Client: The target is 7,8-dihydroneopterin aldolase from Nitriliruptoria: MGAGDRIELVGLRAYGRHGVQPEEHTRGQPFVVDVTLSVDLRGAGASDALRDTVDYGALADRVRAAITDTRFDLIEALAEHVAGLALDEPRVEEASVRVAKPHAPVPADVGEVAVSVTRSRESAS

The starting nanobody, numbered sequentially along its chain, is: EVQLVESGGGLVQAGGSLRLSCVASGIITDDNNLAWYRQPPGNERDWVATIWQDLTFYADSVKGRFTVSRDNAKNTLYLQMNSLEPEDTATYYCWDDNRKIWGQGTLVTVSS

Predicted complex (target, then binder):
């Protein structure tokens, strides 16, 4: 079977203070977050019932709040935290999270700095 | 060299409104990360609001009372301040994060 069913939250933008530089803590910056949820959508597609799918509106709000209300030195840690929020949804088998700093204060001329993580519910072998 | 010039400050009674302007001598676009900060007398400079692309962000202390906007054709950033309180008294600065420059500031005094 190829790629599984997915729900995607793309381009979630919020203001945060993540980073190691002093100006990142005091001035903050915009962050862009993408979340891809691996979820079996066949049940919801057949039933047309909200209870059979993920409340992606509520999840999006929690991700937005995480960007705004937490503070990490590394965006790897923010990505890990967001992946945890996604996996708290019972139907989510796997979450891929990308966290980007479109205005990262780096010495090189880059368009953005981003990290991506993928985490699964893991059957705990 | 690009400069930022704030204006519109002044004395206003509590409950009043002011609109601040910040004119850039260079081009601004939606990709610019532009912000307002304020420095109350004897205190550090605090973040107030940011505009980037179509998104606006506000400090909790001003949310619902202040509105940041921009007019790219005029290279101008605005801050509409409503329901002003004495605690809003400060020198207000605009900041261009892309160019790492501050304006000179404009003083806002809110009397009780």
């Amino acid at each position: 079977m190829g790629a599984g069913d997915r729900i995607e939250l793309v381009g979630l933008r919020a203001y945060g203070r993540h980073g190691v530089q002093p100006e990142e803590h005091t001035r903050g910056q915009p962050f862009v977050v993408d979340v891809t949820l691996s979820v079996d959508l066949r049940g919801a597609g057949a039933s047309d019932a909200l209870r059979d799918t993920v409340d992606y509106g509520a999840l999006a709000d929690r991700v937005r709040a995480a960007i705004t209300d937490t503070r990490f030195d590394l965006i790897e840690a923010l990505a890990e935290h967001v992946a945890g929020l996604a996996l708290d949804e019972p139907r989510v088998e796997e979450a891929s999270v990308r966290v980007a700093k479109p205005h990262a204060p780096v010495p090189a001329d880059v368009g953005e700095v981003a990290v991506s993580v993928t985490r699964s519910r893991e059957s705990a072998s | 060299e690009v400069q930022l010039v704030e204006s519109g400050g002044g004395l206003v009674q509590a409950g009043g409104s002011l609109r601040l302007s910040c004119v850039a001598s260079g081009i601004i676009t939606d990709d610019n990360n532009l912000a307002w900060y304020r420095q109350p007398p004897g205190n550090e400079r605090d973040w107030v609001a940011t505009i980037w692309q179509d998104l606006t962000f506000y400090a909790d202390s001003v949310k619902g009372r202040f509105t940041v906007s921009r007019d790219n054709a005029k290279n101008t950033l605005y801050l509409q301040m409503n329901s002003l309180e004495p605690e809003d008294t400060a020198t207000y600065y605009c900041w261009d994060d892309n160019r790492k420059i501050w304006g000179q500031g404009t003083l806002v005094t809110v009397s009780s």

Consultant: All structures and binding effects discussed here are computed predictions, not measurements.

Client: Estimate whether L55I, in the binder's CDR2, improves, impairs or maintains binding.

Consultant: It likely maintains it. The starting design has no reliable docked position. In the mutant, I55 rests against the target's R13, but this brings no clear advantage, so the starting sequence remains the working design.

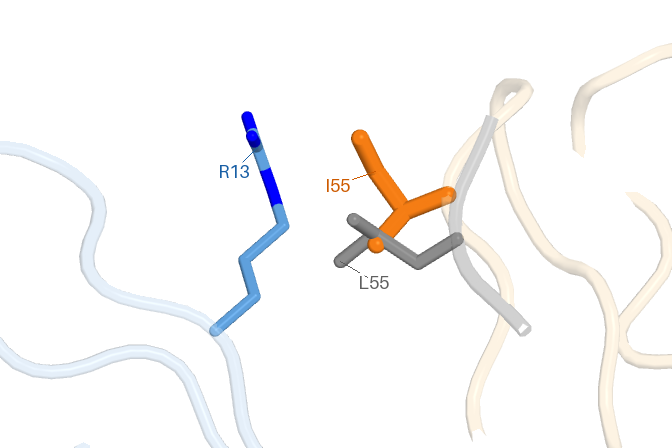
L55I beside target R13, with the old side chain in gray, the new one in orange and target residues in blue. Throughout, dashed lines are the polar contacts of just the one model drawn; some don't hold up in repeat predictions, and the text doesn't count them.

Client: Briefly, what does D97A in CDR3 do to binding?

Consultant: It is predicted to impair it. The substitution removes a negative charge, but neither version docks convincingly, so contacts cannot explain the decline. D97 stays.

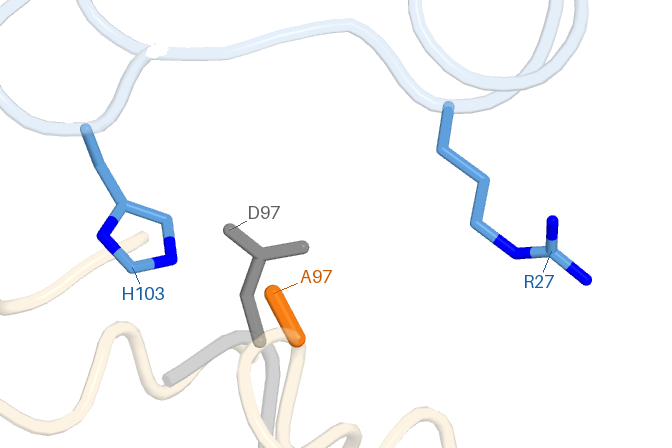
D97A with target R27 and H103.

Client: Does the F57D mutant, in CDR2, bind less well than the working design?

Consultant: No, it is predicted to bind better. The binder now settles into a defined position, with D57 lying against the target's Y15 and forming a salt bridge to its R17. A carboxylate plausibly suits this arginine-rich surface better than a phenyl ring does. F57D enters the working design.

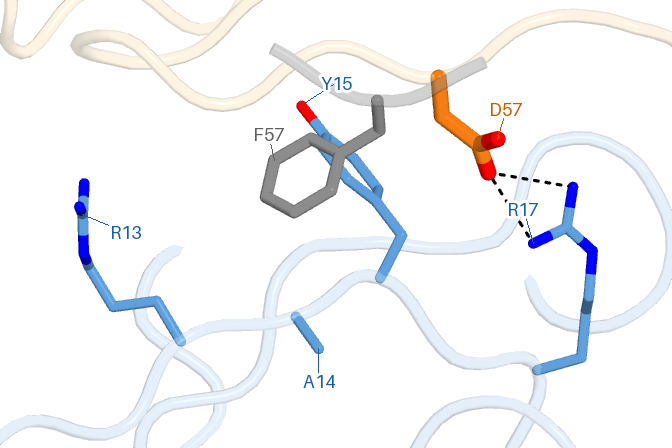
F57D with target R13, A14, Y15 and R17.

Client: Evaluate how D54W, also in CDR2, affects the binder.

Consultant: It probably underperforms the working design by a wide margin. D54 forms a salt bridge with the target's R13. Tryptophan replaces that charge with a bulky ring, and the complex no longer has a dependable arrangement.

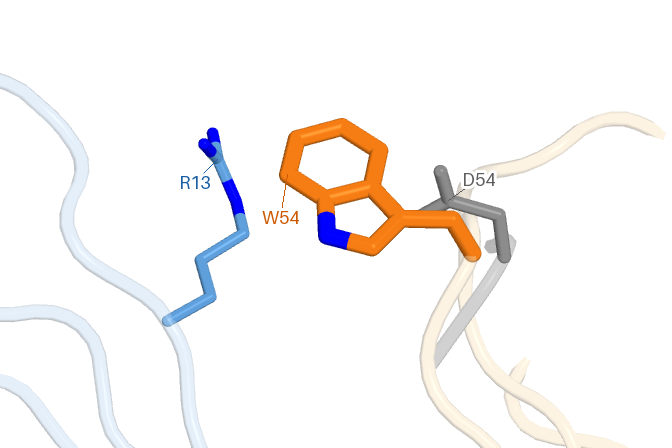
D54W with target R13.

Client: Would D54G improve, impair or maintain binding?

Consultant: It likely impairs it. Glycine has no side chain to pair with the target's R13, and the docking again becomes uncertain. Since a tiny residue also does worse, bulk alone seems not to be the problem. D54 is retained.

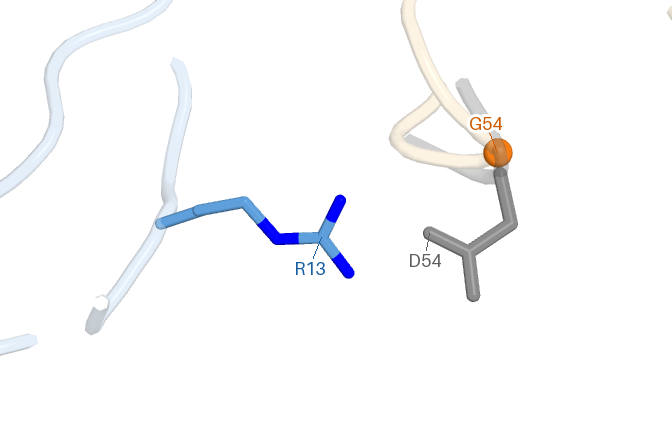
D54G with target R13.

Client: In brief, T56P in CDR2 and binding?

Consultant: A predicted improvement. Both threonine and proline only graze the target's Y15, and the changes lie elsewhere. Backbone hydrogen bonds appear from binder D31 to target H103 and from binder L55 to target Y15, while D57 loses its salt bridge to target R17. Proline restricts the backbone and may hold the loop in a favorable shape. The working design becomes T56P+F57D.

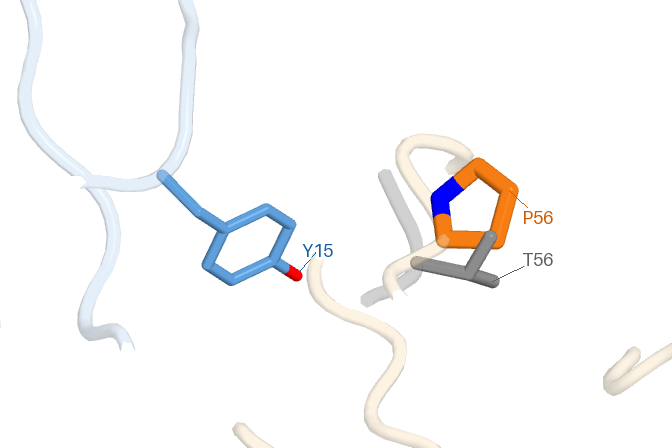
T56P with target Y15.

Client: Does the T50I mutant, in CDR2, bind less well than that?

Consultant: Yes, far less well in the prediction. T50 sits against the target's Y15, whereas the isoleucine version finds no trustworthy placement. The spot may be too tight for the larger side chain, or may need the hydroxyl. T50 stays.

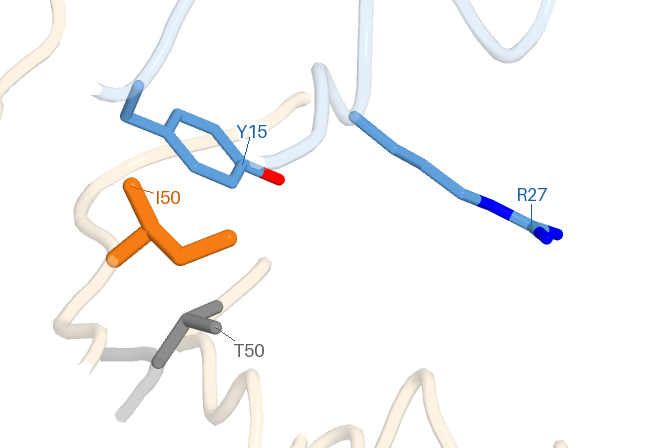
T50I with target Y15 and R27.

Client: How does D57G compare with the working design?

Consultant: It probably underperforms. D57 leans on the target's Y15, which glycine hardly reaches. The binder's framework residue W47 gains contact with target G28, but D31 loses its backbone hydrogen bond to target H103, suggesting a shift across the interface. D57 is kept.

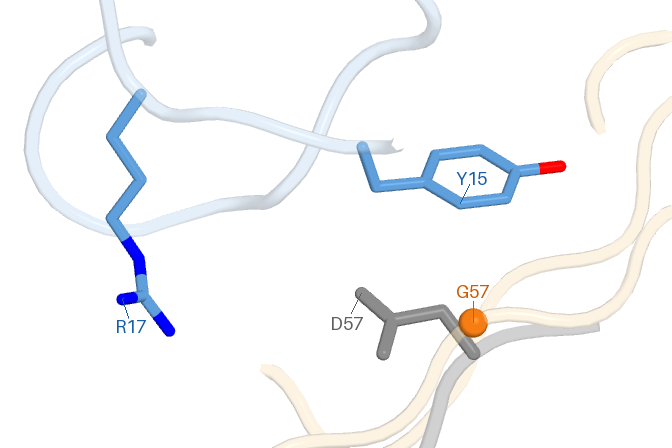
D57G with target Y15 and R17.

Client: What is your estimate for D54N?

Consultant: It likely impairs binding. Asparagine has nearly the shape of aspartate without the charge. The salt bridge to the target's R13 disappears, and N54 makes no lasting contact in its place. That points to the charge as what matters, and D54 stays.

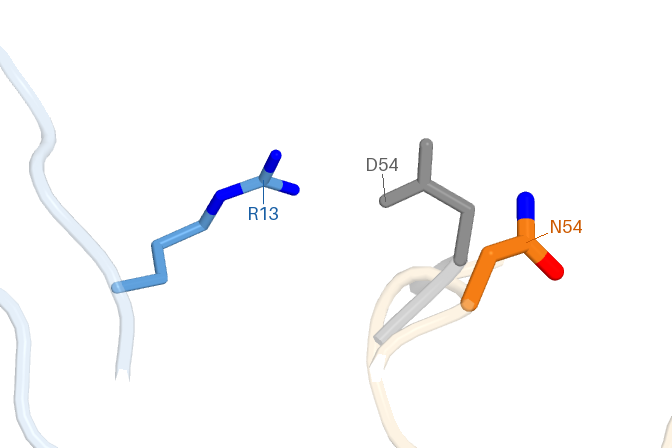
D54N with target R13.

Client: Briefly, how does N33L in CDR1 affect binding?

Consultant: It is expected to improve it greatly. N33 contacts only the target's H103, while leucine nestles against both H103 and P30. A nonpolar side chain probably fits these rings better than an amide, which is costly to strip of water. The working design is now N33L+T56P+F57D.

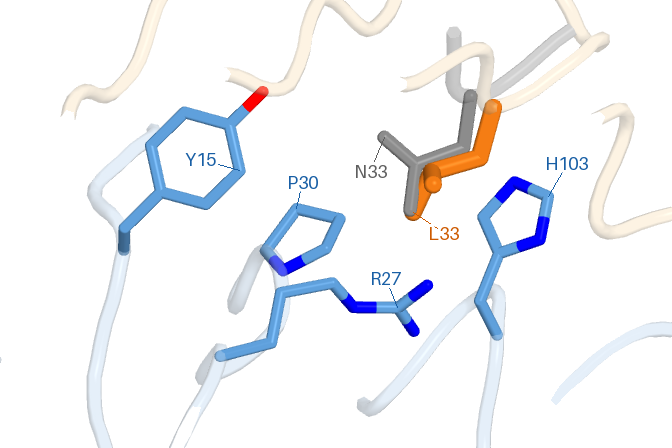
N33L with target Y15, R27, P30 and H103.

Client: Does the L33K mutant bind less well than the new working design?

Consultant: Yes, it is predicted to bind much less well. Leucine's contacts with the target's P30 and H103 give way to an unresolved binding position. Lysine probably brings an unwelcome positive charge to a site that favors nonpolar contact, near target R27.

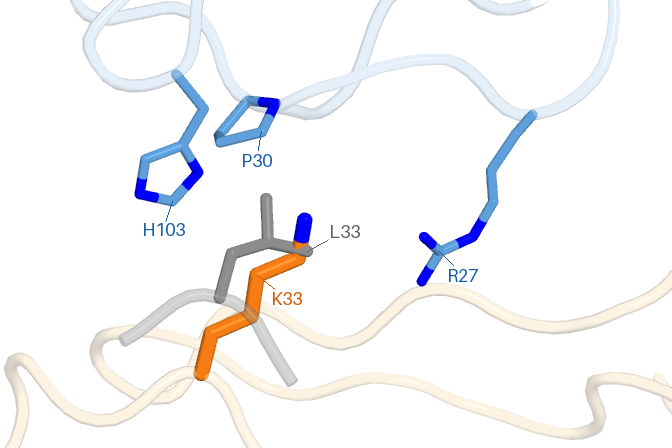
L33K with target R27, P30 and H103.

Client: Evaluate L33T against the working design.

Consultant: It probably falls far short. Threonine makes a hydrogen bond to the target's H103 but gives up leucine's close fit against P30 and H103. A polar bond from a shorter side chain apparently cannot replace that buried surface. L33 stays.

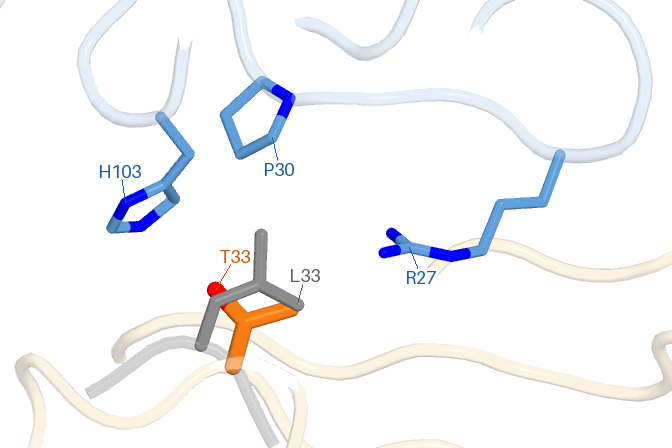
L33T with target R27, P30 and H103.

Client: On the present working design, would L55I improve, impair or maintain binding?

Consultant: It likely impairs it. L55 lies along the target's R13, A14 and Y15, with a backbone hydrogen bond to Y15. Isoleucine keeps all of this except the A14 contact. Binder D57 regains its salt bridge to target R17 and binder D97 gains a hydrogen bond to target H103, but the bridge from D54 to target R13 is lost. Branching nearer the backbone may disturb the loop's fit, a cost not evident in the poorly docked starting design. L55 is retained.

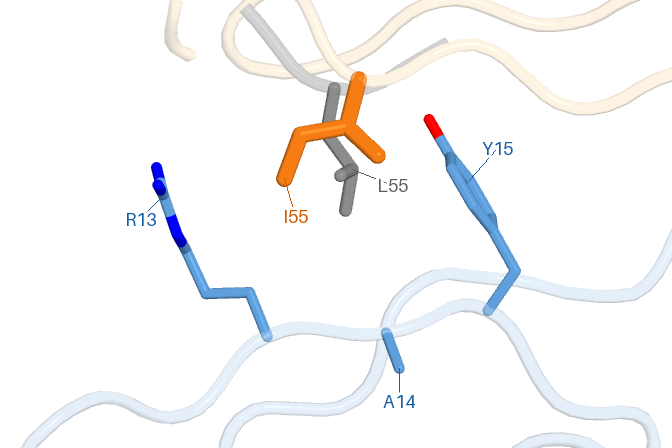
L55I with target R13, A14 and Y15.

Client: In short, D57P and binding?

Consultant: A large predicted loss. Proline still meets the target's Y15, as aspartate does, and binder D97 gains a hydrogen bond to target H103. However, D31 loses its backbone bond to H103, and the binder's W52 loses both its backbone bond to Y15 and its contact with target V32. A second proline directly after P56 may distort CDR2, so D57 stays.

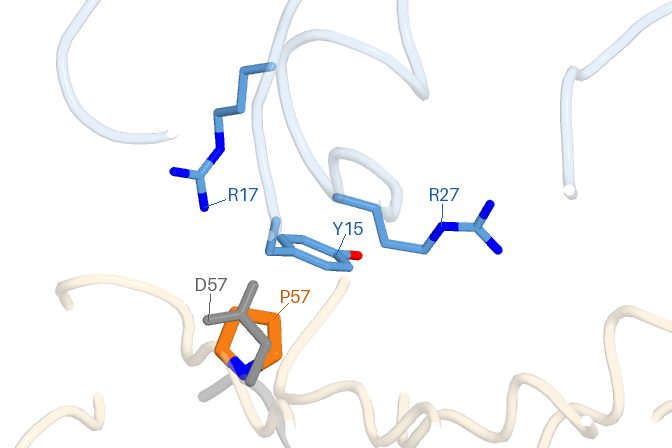
D57P with target Y15, R17 and R27.

Client: Does the L33F mutant bind less well than the working design?

Consultant: Yes, less well, according to the prediction. Phenylalanine keeps leucine's contacts with the target's P30 and H103 and also reaches its Y15, R27 and Q29. The wider contact does not explain the decline, though the ring may be too large to sit comfortably. L33 remains.

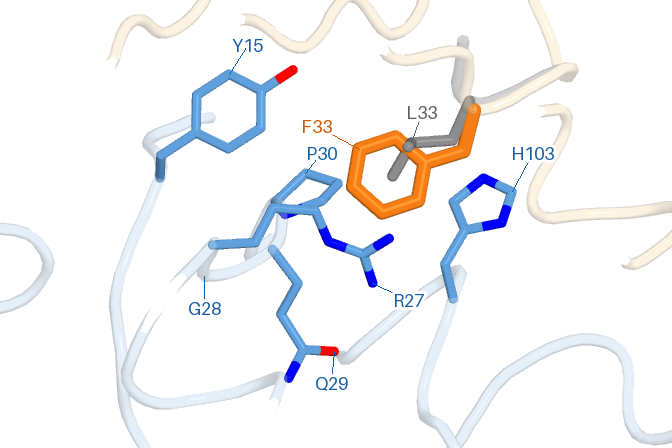
L33F with target Y15, R27, G28, Q29, P30 and H103.

Client: How does D54F measure up?

Consultant: It probably underperforms the working design. The salt bridge with the target's R13 is gone, and F54 finds no stable partner. An aromatic ring can stack on arginine, but that does not appear here. As with the other substitutions at this position, losing the charge is the likely cause, and D54 stays.

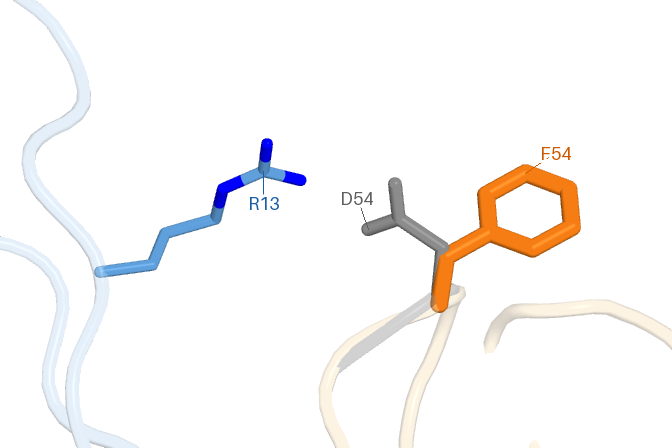
D54F with target R13.

Client: Estimate the effect of D57L.

Consultant: It likely impairs binding. Leucine keeps aspartate's contact with the target's Y15 and adds one with target G28, but binder L55 slips off target A14. The larger, nonpolar side chain may nudge the loop out of place. D57 is kept.

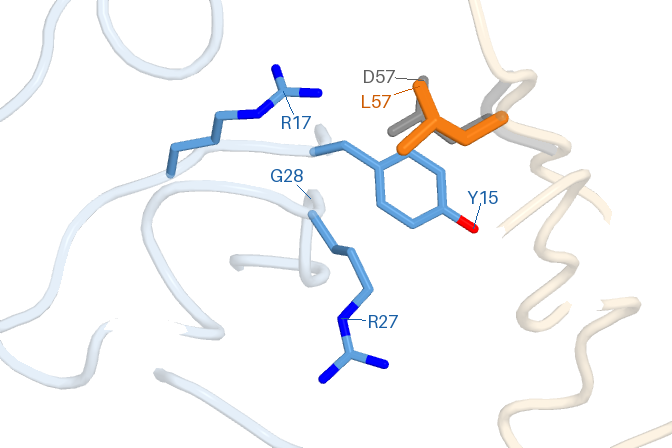
D57L with target Y15, R17, R27 and G28.

Client: Briefly, what does D57G do to binding with L33 in place?

Consultant: It has essentially no predicted effect. Glycine only brushes the target's Y15, where aspartate rests against it. Binder W52 and L55 lose their backbone hydrogen bonds to Y15, and L55 moves from Y15 to target P30. Meanwhile, binder W47 contacts Y15 and T50 hydrogen bonds to it. These exchanges may cancel out, so the need for aspartate seems to depend on the rest of the binder. The working design is unchanged.

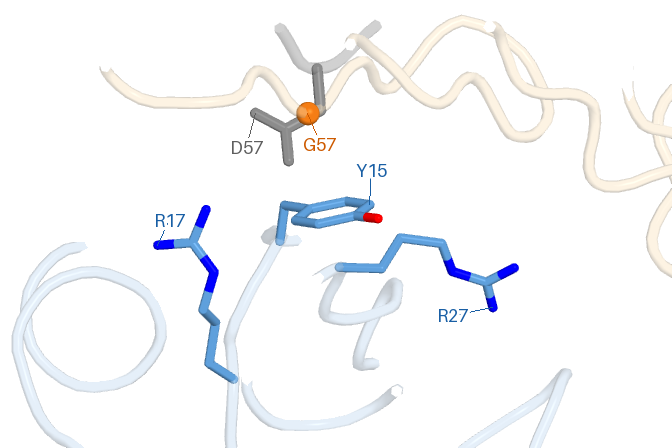
D57G with target Y15, R17 and R27.

Client: Which design comes out best overall?

Consultant: N33L+T56P+F57D, which has a confidently modelled interface and is predicted to bind far better than the start. Its sequence is: EVQLVESGGGLVQAGGSLRLSCVASGIITDDNLLAWYRQPPGNERDWVATIWQDLPDYADSVKGRFTVSRDNAKNTLYLQMNSLEPEDTATYYCWDDNRKIWGQGTLVTVSS

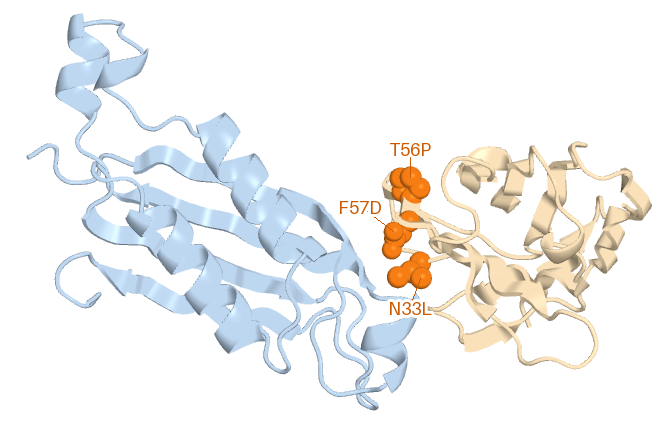
The whole final complex, with the target in pale blue, the binder in pale orange and the side chains that differ from the start as orange spheres.

Client: What does this target want from a binder?

Consultant: The predictions favor nonpolar contact around the target's Y15, P30 and H103, with acidic partners for its arginines. CDR2 carries most of the interface. W52 lies against target R13, P30, V32, P102 and H103, hydrogen bonds to H103 and makes a backbone bond to Y15, although no mutant tests it directly. Binder Q53 hydrogen bonds to target R13, and D31 makes a backbone bond to target H103. On the target's helix, R27 meets binder W47 and forms a salt bridge with D97.

Among the binder positions varied, the predictions favor a medium-sized aliphatic residue, leucine, at 33 and a negative charge at 54 to pair with target R13. They prefer threonine to isoleucine at 50, leucine to isoleucine at 55, proline at 56 and aspartate to alanine at 97. At 57 they favor aspartate, though glycine matches it once L33 is present. They argue against polar, positively charged or oversized side chains at 33, uncharged ones at 54, and proline or large nonpolar ones at 57.